Client: The target is a bacterial cytidine deaminase: MSAKKKKTTTKKTGARAPKKTSAKGSKTDKVDAKLLDRLLEQAITVRENAYAPFSEYRVGAAIATKSGKIYAGCNVENSSYGATICAERGAVMQMIAAGDREPVAMSVVTSDGGSPCGICRQVLAEFVEDMPIVLANLEDESGHVVHLADLLPLAFRLR

The starting minibinder is: DREREAYRRVKRALRELRKAKTEEEFEKLEKKYGKELGGPFLEEVAKISPIASSMYKIYKKKFQ

Computed backbone of the complex, before any changes:
Amino acid sequence: MSAKKKKTTTKKTGARAPKKTSAKGSKTDKVDAKLLDRLLEQAITVRENAYAPFSEYRVGAAIATKSGKIYAGCNVENSSYGATICAERGAVMQMIAAGDREPVAMSVVTSDGGSPCGICRQVLAEFVEDMPIVLANLEDESGHVVHLADLLPLAFRLR
Amino acid sequence: DREREAYRRVKRALRELRKAKTEEEFEKLEKKYGKELGGPFLEEVAKISPIASSMYKIYKKKFQ
Repeated sequence: MSAKKKKTTTKKTGARAPKKTSAKGSKTDKVDAKLLDRLLEQAITVRENAYAPFSEYRVGAAIATKSGKIYAGCNVENSSYGATICAERGAVMQMIAAGDREPVAMSVVTSDGGSPCGICRQVLAEFVEDMPIVLANLEDESGHVVHLADLLPLAFRLR
Repeated sequence: DREREAYRRVKRALRELRKAKTEEEFEKLEKKYGKELGGPFLEEVAKISPIASSMYKIYKKKFQ
């Protein structure tokens, strides 16, 4: 369901990880301009490869890390929708496969401006307490920045 | 108001620029919308938002 976030802001998986929300003291809606360009370019480009024959909802995602590298993924729908892999998770898989575990920013490009689904929020929260996520809508050419800690406050963690 | 109208013009321009199929078509649209906005398109779109500016640069790159 990574391709389309129609519904549900389901979360609250029983916050067993007593972490505080963002520790930075202030949030900014700004991502460095050069990084923004790279994140959006990678997400827009990879989105063209999305496998979404059932919903036609194509999503691209790009994740930047402390190393300066960017990893991209697109959604892969399955006939059993529960087996669908989100673009965000695809990007995380590429990051991890490269040995990189320190995300600092992400972009997600959709046709409706949707934010990450709950599963993807939890997957991202495993690796970082907070980061900016650029959400872009290609149908109306708009976008804005949200923060992971606002999307999934008090994320469940075993650490 | 004025900010809202400028934003609508930039959005419309970006949508047409994204759909352009040739470099010639893209440049023609870019000049058209630059005139409507009162200056070179990249400079005008950057006043609206960094994301819009980024989208423009990405769409232009398709023809490079």

Consultant: All structures and binding changes here are computed predictions, unconfirmed by measurement.

Client: In the first trial, what do the binder mutations Arg18→Val and Lys61→Tyr do to affinity?

Consultant: They lower predicted affinity. Arg18, in the binder's first helix, hydrogen-bonds to the backbone of target Leu138 and forms a salt bridge with target Glu141. Lys61, in its fourth helix, pairs with target Glu41. The variant has no reliable pose, plausibly because both positive charges are gone. The starting design remains the parent, the best so far.

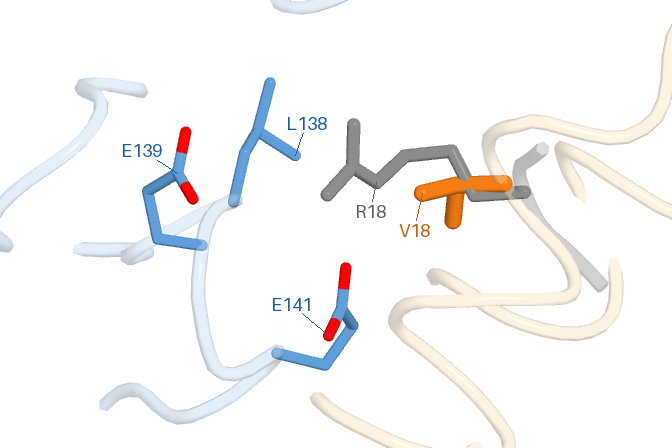
Arg18→Val beside target Leu138 and Glu141, with the old side chain gray, the new one orange and target residues blue. The close-ups each come from a single predicted structure, whose polar contacts are dashed; a bond that most other predictions lack is treated as absent in the text.

Client: True or false: Leu42→Tyr with Met55→Phe weakens binding.

Consultant: False, predicted binding strengthens, and this becomes the parent. In the binder's fourth helix, Met55 touches only target Glu141, while Phe55 also reaches target Ile44, Ala136 and Leu138. Binder Lys11 gains contact with target Asp140. The ring probably helps by covering a hydrophobic patch, though position 42, in the third helix and without lasting target contact, could contribute indirectly.

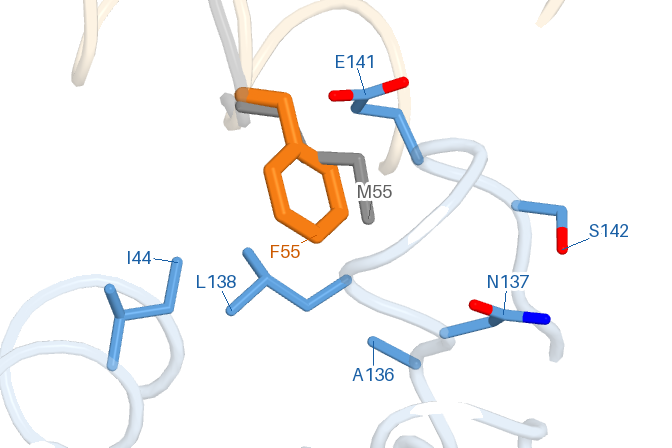
Met55→Phe beside target Ile44, Ala136, Leu138 and Glu141.

Client: A basic question: what do Arg18→Trp and Ile58→Gln do to affinity?

Consultant: They are predicted to reduce it, so the parent stays. Tryptophan cannot replace arginine's salt bridge, and glutamine puts a polar group where binder Ile58 rests against target Leu40 and Glu41. Either could matter, but the variant's placement is too uncertain to tell.

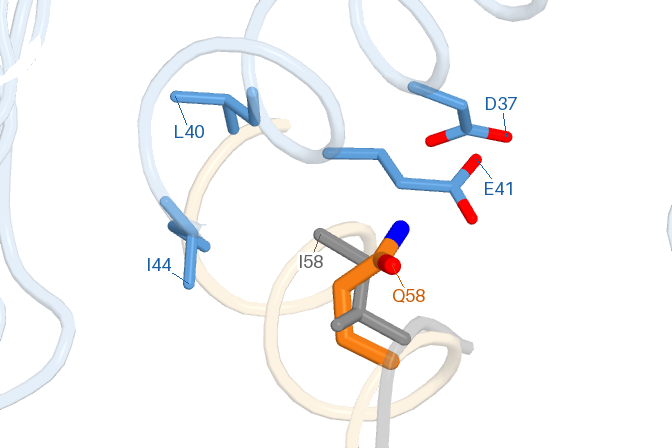
Ile58→Gln beside target Leu40, Glu41 and Ile44.

Client: How do Tyr59→Leu and Lys61→Glu affect affinity?

Consultant: They lower it in the prediction and are dropped. Binder Tyr59 hydrogen-bonds to target Glu141, whereas leucine makes no lasting contact. Binder Glu61 replaces the salt bridge to target Glu41 with neighboring negative charges. Both mutations appear poorly matched to this acidic surface.

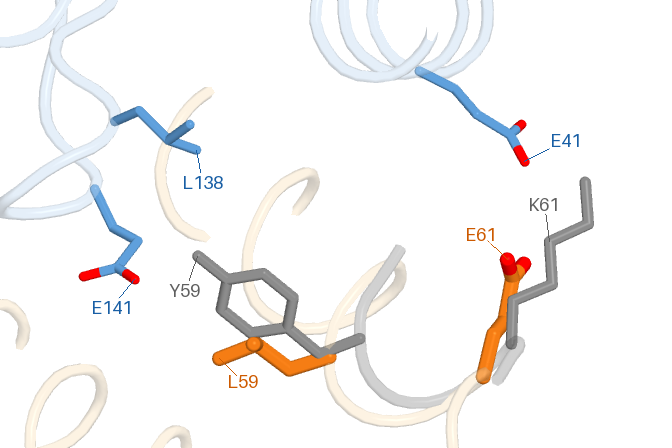
Lys61→Glu and Tyr59→Leu beside target Glu41 and Glu141.

Client: True or false: Arg18→Met, Ala52→Asn, Lys57→Arg and Ile58→Ala together weaken binding.

Consultant: True, predicted binding is far weaker, and the parent stands. No dependable pose emerges. In the parent, Ala52 grazes target Glu141 and Lys57 pairs with target Asp37. Losing the binder's Arg18 charge and Ile58 bulk is a plausible cause, but the four effects cannot be separated.

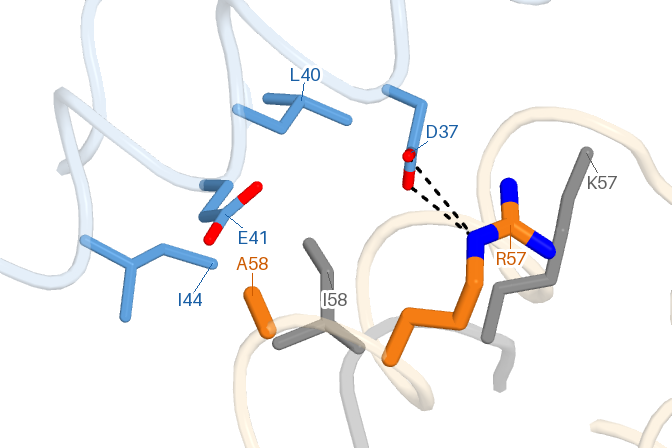
Ile58→Ala and Lys57→Arg beside target Asp37, Leu40 and Glu41.

Client: Simply put, what do Lys19→Asn and Lys57→Arg do to affinity?

Consultant: They raise predicted affinity, and both carry forward. Binder Arg57 keeps the salt bridge to target Asp37 and also packs against it, perhaps thanks to its broad, flat charged group. Position 19, in the binder's first helix, has no persistent contact either way. Elsewhere, binder Arg15 gains a hydrogen bond to the backbone of target Glu139, while binder Ser54 loses packing against target Asp37.

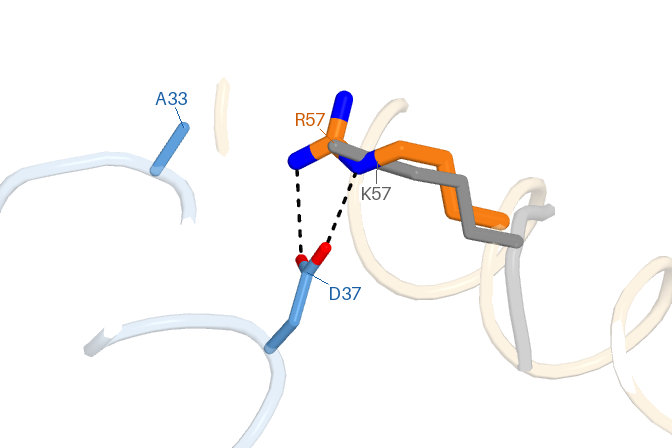
Lys57→Arg beside target Ala33 and Asp37.

Client: What happens to affinity with Ser54→Pro, Phe55→Leu and Arg57→Lys?

Consultant: It is predicted to fall sharply, so the parent is unchanged. The parent's Ser54 touches target Leu36 and hydrogen-bonds to target Asp37. Proline lacks that hydroxyl and may distort the fourth helix, while the other mutations may reduce packing. Without a trustworthy pose, this remains inference.

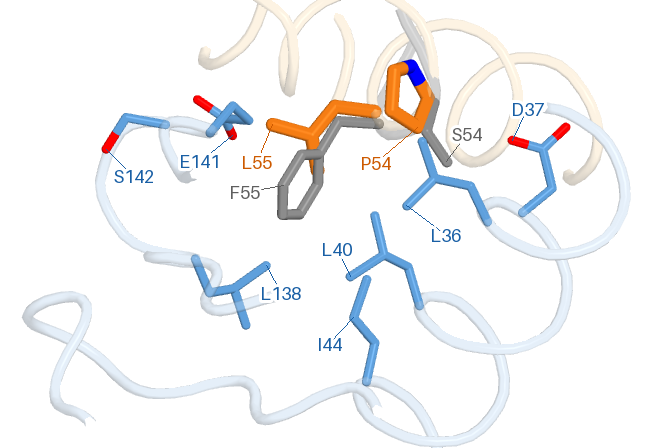
Phe55→Leu and Ser54→Pro overlaid on the parent's pose, beside target Leu36, Asp37 and Leu138.

Client: True or false: Leu14→Arg, Ser54→Arg and Phe55→Gln make a weaker binder.

Consultant: True, much weaker by prediction, and they are discarded. The parent's Leu14, in the first helix, lies against target Glu141. Arginine might suit that acid, but could be crowded at binder position 54, and glutamine seems a poor match for the hydrophobic patch. The new contacts cannot be assigned reliably.

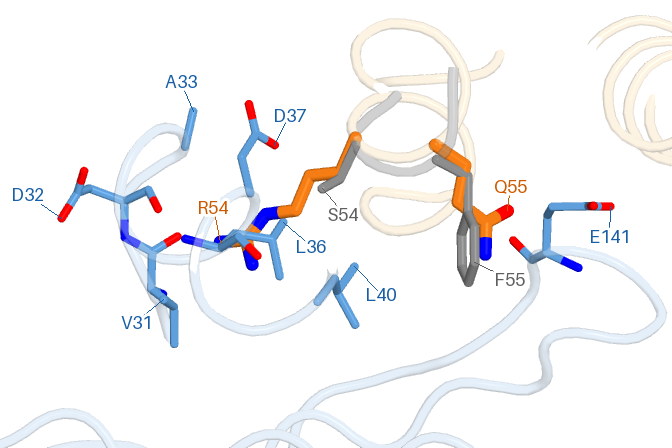
Phe55→Gln and Ser54→Arg overlaid on the parent's pose, beside target Leu36, Asp37 and Glu141.

Client: In plain terms, what do Leu14→Gln, Arg15→Ala, Arg57→Lys and Lys61→Met do to affinity?

Consultant: They reduce modelled affinity, so the parent holds. Binder Gln14 adds a hydrogen bond to target Glu141, and binder Arg18 takes over Arg15's bond to target Glu139. However, binder Met61 touches target Glu41 without a salt bridge, and the binder loses packing from position 57 to target Asp37 and from Lys11 to target Asp140. The losses apparently outweigh the gains.

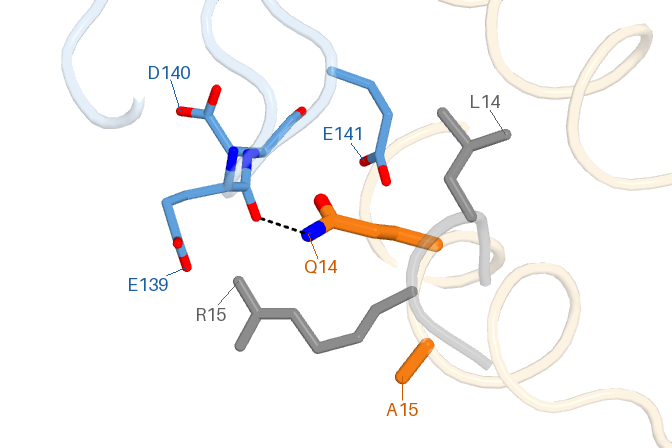
Leu14→Gln and Arg15→Ala beside target Glu139, Asp140 and Glu141.

Client: What do Ala52→Thr and Ser54→Lys do to affinity?

Consultant: They greatly lower predicted affinity, and neither is kept. Lysine might seem a good partner for target Asp37, yet the variant finds no convincing pose. It may be too long for serine's place, and threonine's branching may also strain the binder's fourth helix.

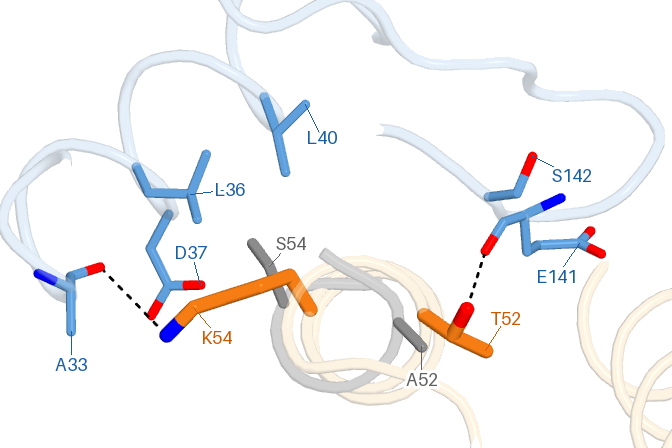
Ser54→Lys and Ala52→Thr beside target Leu36, Asp37 and Glu141.

Client: True or false: Lys11→Gln, Arg18→Gln, Pro50→Phe and Phe55→Gly weaken binding.

Consultant: True, the predicted loss is large, and the parent stays. Binder Pro50 only brushes target Leu36, but the other mutations remove the aromatic ring at 55 and the positive charges near target Asp140 and Glu141. That may explain why the variant cannot be placed with confidence.

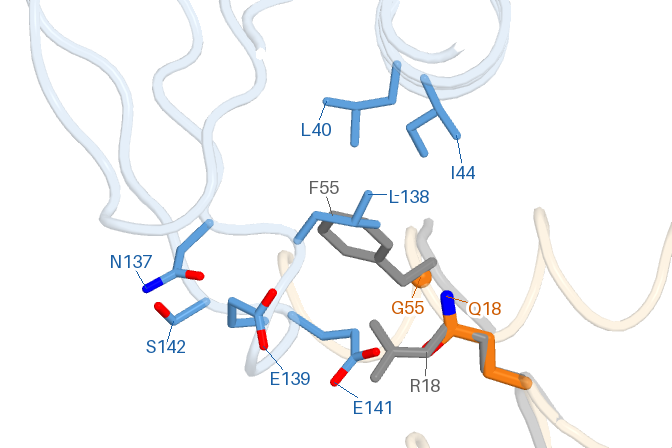
Phe55→Gly and Arg18→Gln overlaid on the parent's pose, beside target Ile44, Leu138 and Glu141.

Client: Another basic question: what do Phe55→His and Ile58→Trp do to affinity?

Consultant: They cut computed affinity steeply and are set aside. Histidine is more polar than phenylalanine, and tryptophan may be too bulky for isoleucine's place against target Leu40 and Glu41. No credible pose is available to test either idea.

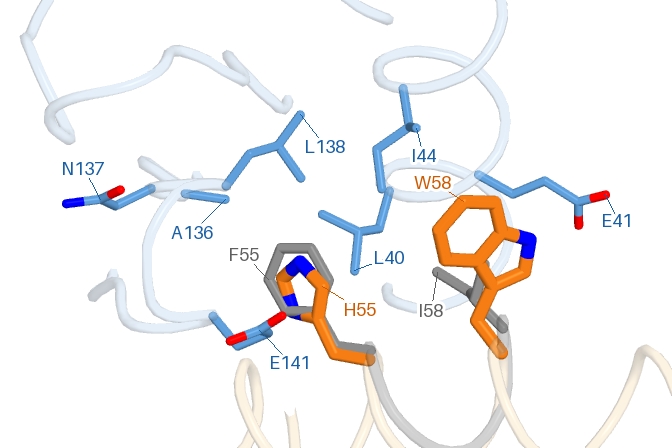
Phe55→His and Ile58→Trp beside target Leu40, Glu41, Ile44 and Leu138.

Client: How does affinity respond to Lys35→Glu, Ile48→Val, Pro50→Asp and Ser53→Ala?

Consultant: It rises in the prediction, making this the parent. Binder Asp50 trades proline's faint contact for a salt bridge with target Lys30. Binder positions 35, 48 and 53, in the second, third and fourth helices, make no sustained contact before or after. The new bridge may help, as may alanine's preference for helices, but neither is isolated.

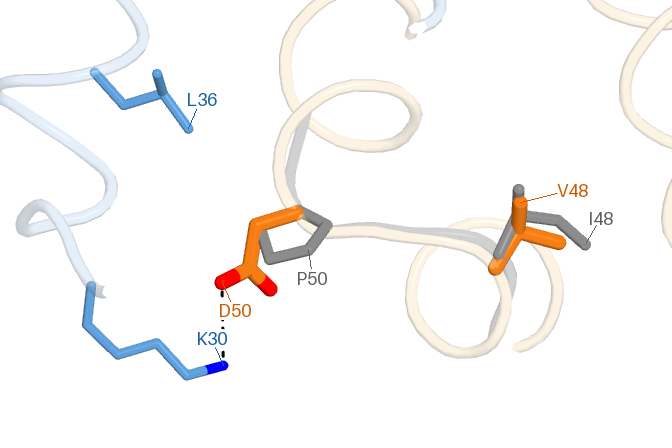
Pro50→Asp and Ile48→Val, shown with target Lys30 and Leu36.

Client: True or false: Leu14→Arg, Lys31→Arg, Ser54→Ala and Phe55→Leu weaken binding.

Consultant: True, predicted binding drops a long way, so none carries forward. Binder Arg14 gains a salt bridge to target Glu141, while binder position 31 stays off the interface. But Ala54 cannot form serine's hydrogen bond to target Asp37, Leu55 touches target Leu40 but misses target Ile44 and Ala136, and binder Tyr59 loses its hydrogen bond. An added charge pair seems unable to compensate.

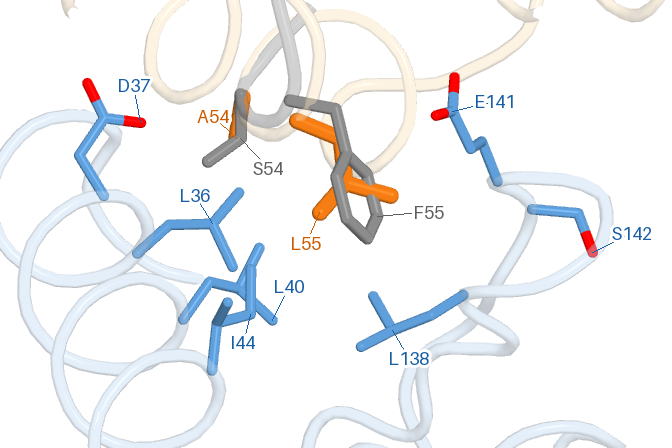
Phe55→Leu and Ser54→Ala beside target Leu36, Asp37, Leu40 and Ile44.

Client: Put simply, what do Arg57→Glu and Ile58→Val do to affinity?

Consultant: They reduce expected affinity severely, and the parent remains. Binder Val58 retains the contacts with target Leu40 and Glu41, whereas binder Glu57 sets a negative charge beside target Asp37. Turning attraction into repulsion is the likelier cause, though the smaller valine may contribute.

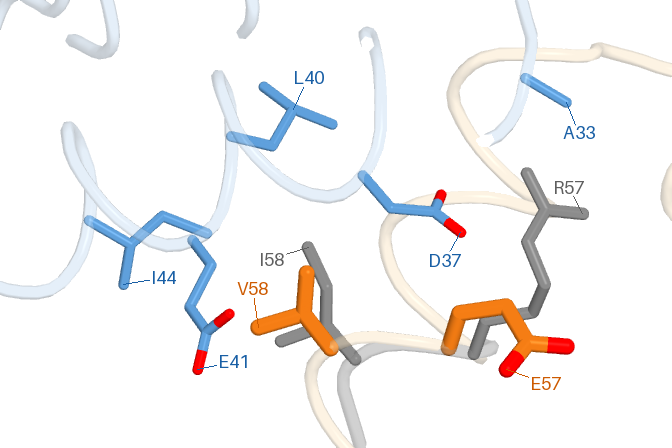
Ile58→Val and Arg57→Glu beside target Asp37, Leu40 and Glu41.

Client: What do Tyr7→Glu, Leu29→Ile and Tyr59→His do to affinity?

Consultant: They raise predicted affinity, giving a new parent. Binder His59 preserves tyrosine's hydrogen bond and packing with target Glu141. In the binder's first two helices, position 7 gives up a marginal contact with target Ser142 and position 29 remains out of steady contact. Binder Leu14 loses its packing and binder Asp50 its salt bridge, so the contacts do not explain the gain.

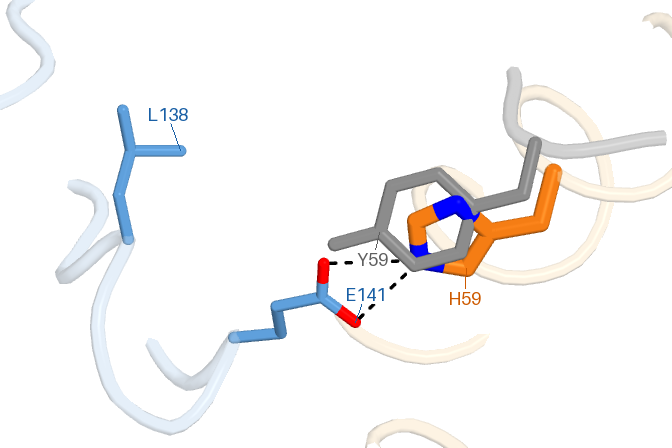
Tyr59→His beside target Leu138 and Glu141.

Client: True or false: Ser54→Trp with Phe55→Tyr weakens binding.

Consultant: True, by a wide predicted margin, and the parent is retained. The variant's pose is unresolved. Tryptophan probably overfills serine's space, and tyrosine may push a hydroxyl into the hydrophobic patch, where the parent's Phe55 now also touches target Leu40.

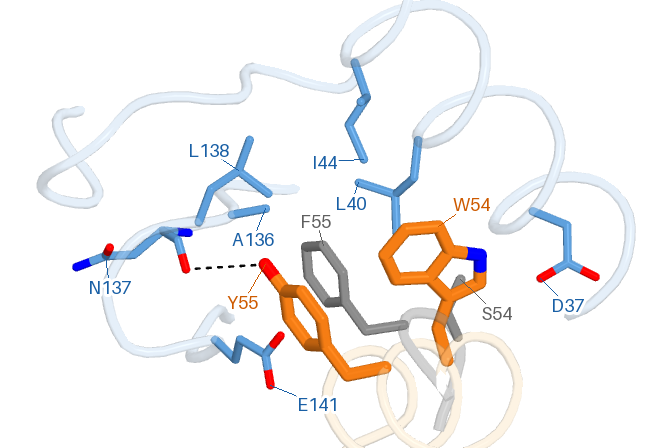
Phe55→Tyr and Ser54→Trp beside target Asp37, Leu40, Ile44 and Ala136.

Client: At the simplest level, what do Lys11→Arg, Phe55→Gln and Lys61→Met do to affinity?

Consultant: They reduce it heavily in the prediction and are not kept. The binder shifts, and its Gln55 touches only target Glu141. Its Arg11 meets target Ser142 instead of pairing with target Asp140, and its Met61 scarcely reaches target Glu41. Lost hydrophobic packing and lost salt bridges probably both matter.

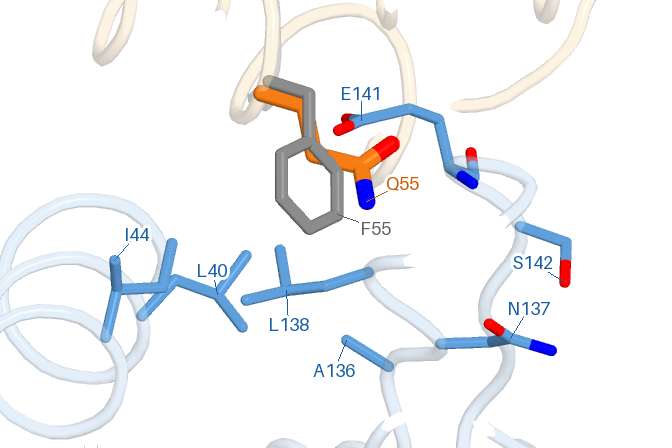
Phe55→Gln beside target Leu40, Ile44, Leu138 and Glu141.

Client: Which design is best overall?

Consultant: The current parent, predicted to bind far better than the start and with a confidently modelled interface. It carries Tyr7→Glu, Lys19→Asn, Leu29→Ile, Lys35→Glu, Leu42→Tyr, Ile48→Val, Pro50→Asp, Ser53→Ala, Met55→Phe, Lys57→Arg and Tyr59→His.

Its sequence is: DREREAERRVKRALRELRNAKTEEEFEKIEKKYGEELGGPFYEEVAKVSDIAASFYRIHKKKFQ

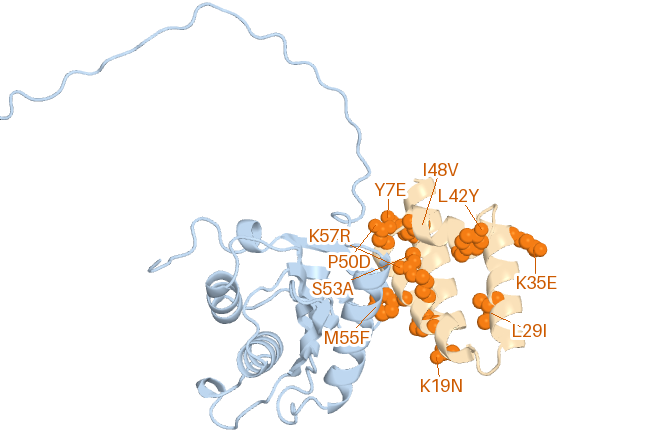
The final complex, with the target pale blue, the binder pale orange and side chains that differ from the start as orange spheres.

Client: What does this target want from a binder?

Consultant: The predictions favor a hydrophobic center on the binder's fourth helix. Phe55 covers target Leu40, Ile44, Ala136 and Leu138, Ile58 meets target Leu40 and Glu41, and Ile51, never varied, rests on target Val134, Gly143 and His144. Beside them, they favor a small hydrogen-bonding residue, Ser54, facing target Asp37.

Around that center, they favor positive binder side chains: Lys11 for target Asp140, Arg18 for target Glu141, Arg57 for target Asp37 and Lys61 for target Glu41. Histidine or tyrosine at binder position 59 supplies a hydrogen bond to target Glu141.

Every trial combines mutations, so individual preferences are inferred. Within that limit, the predictions argue against acids at binder positions 57 and 61, removing the charge at 18 or 61, bulky residues or proline at 54, and replacing Phe55 or Ile58.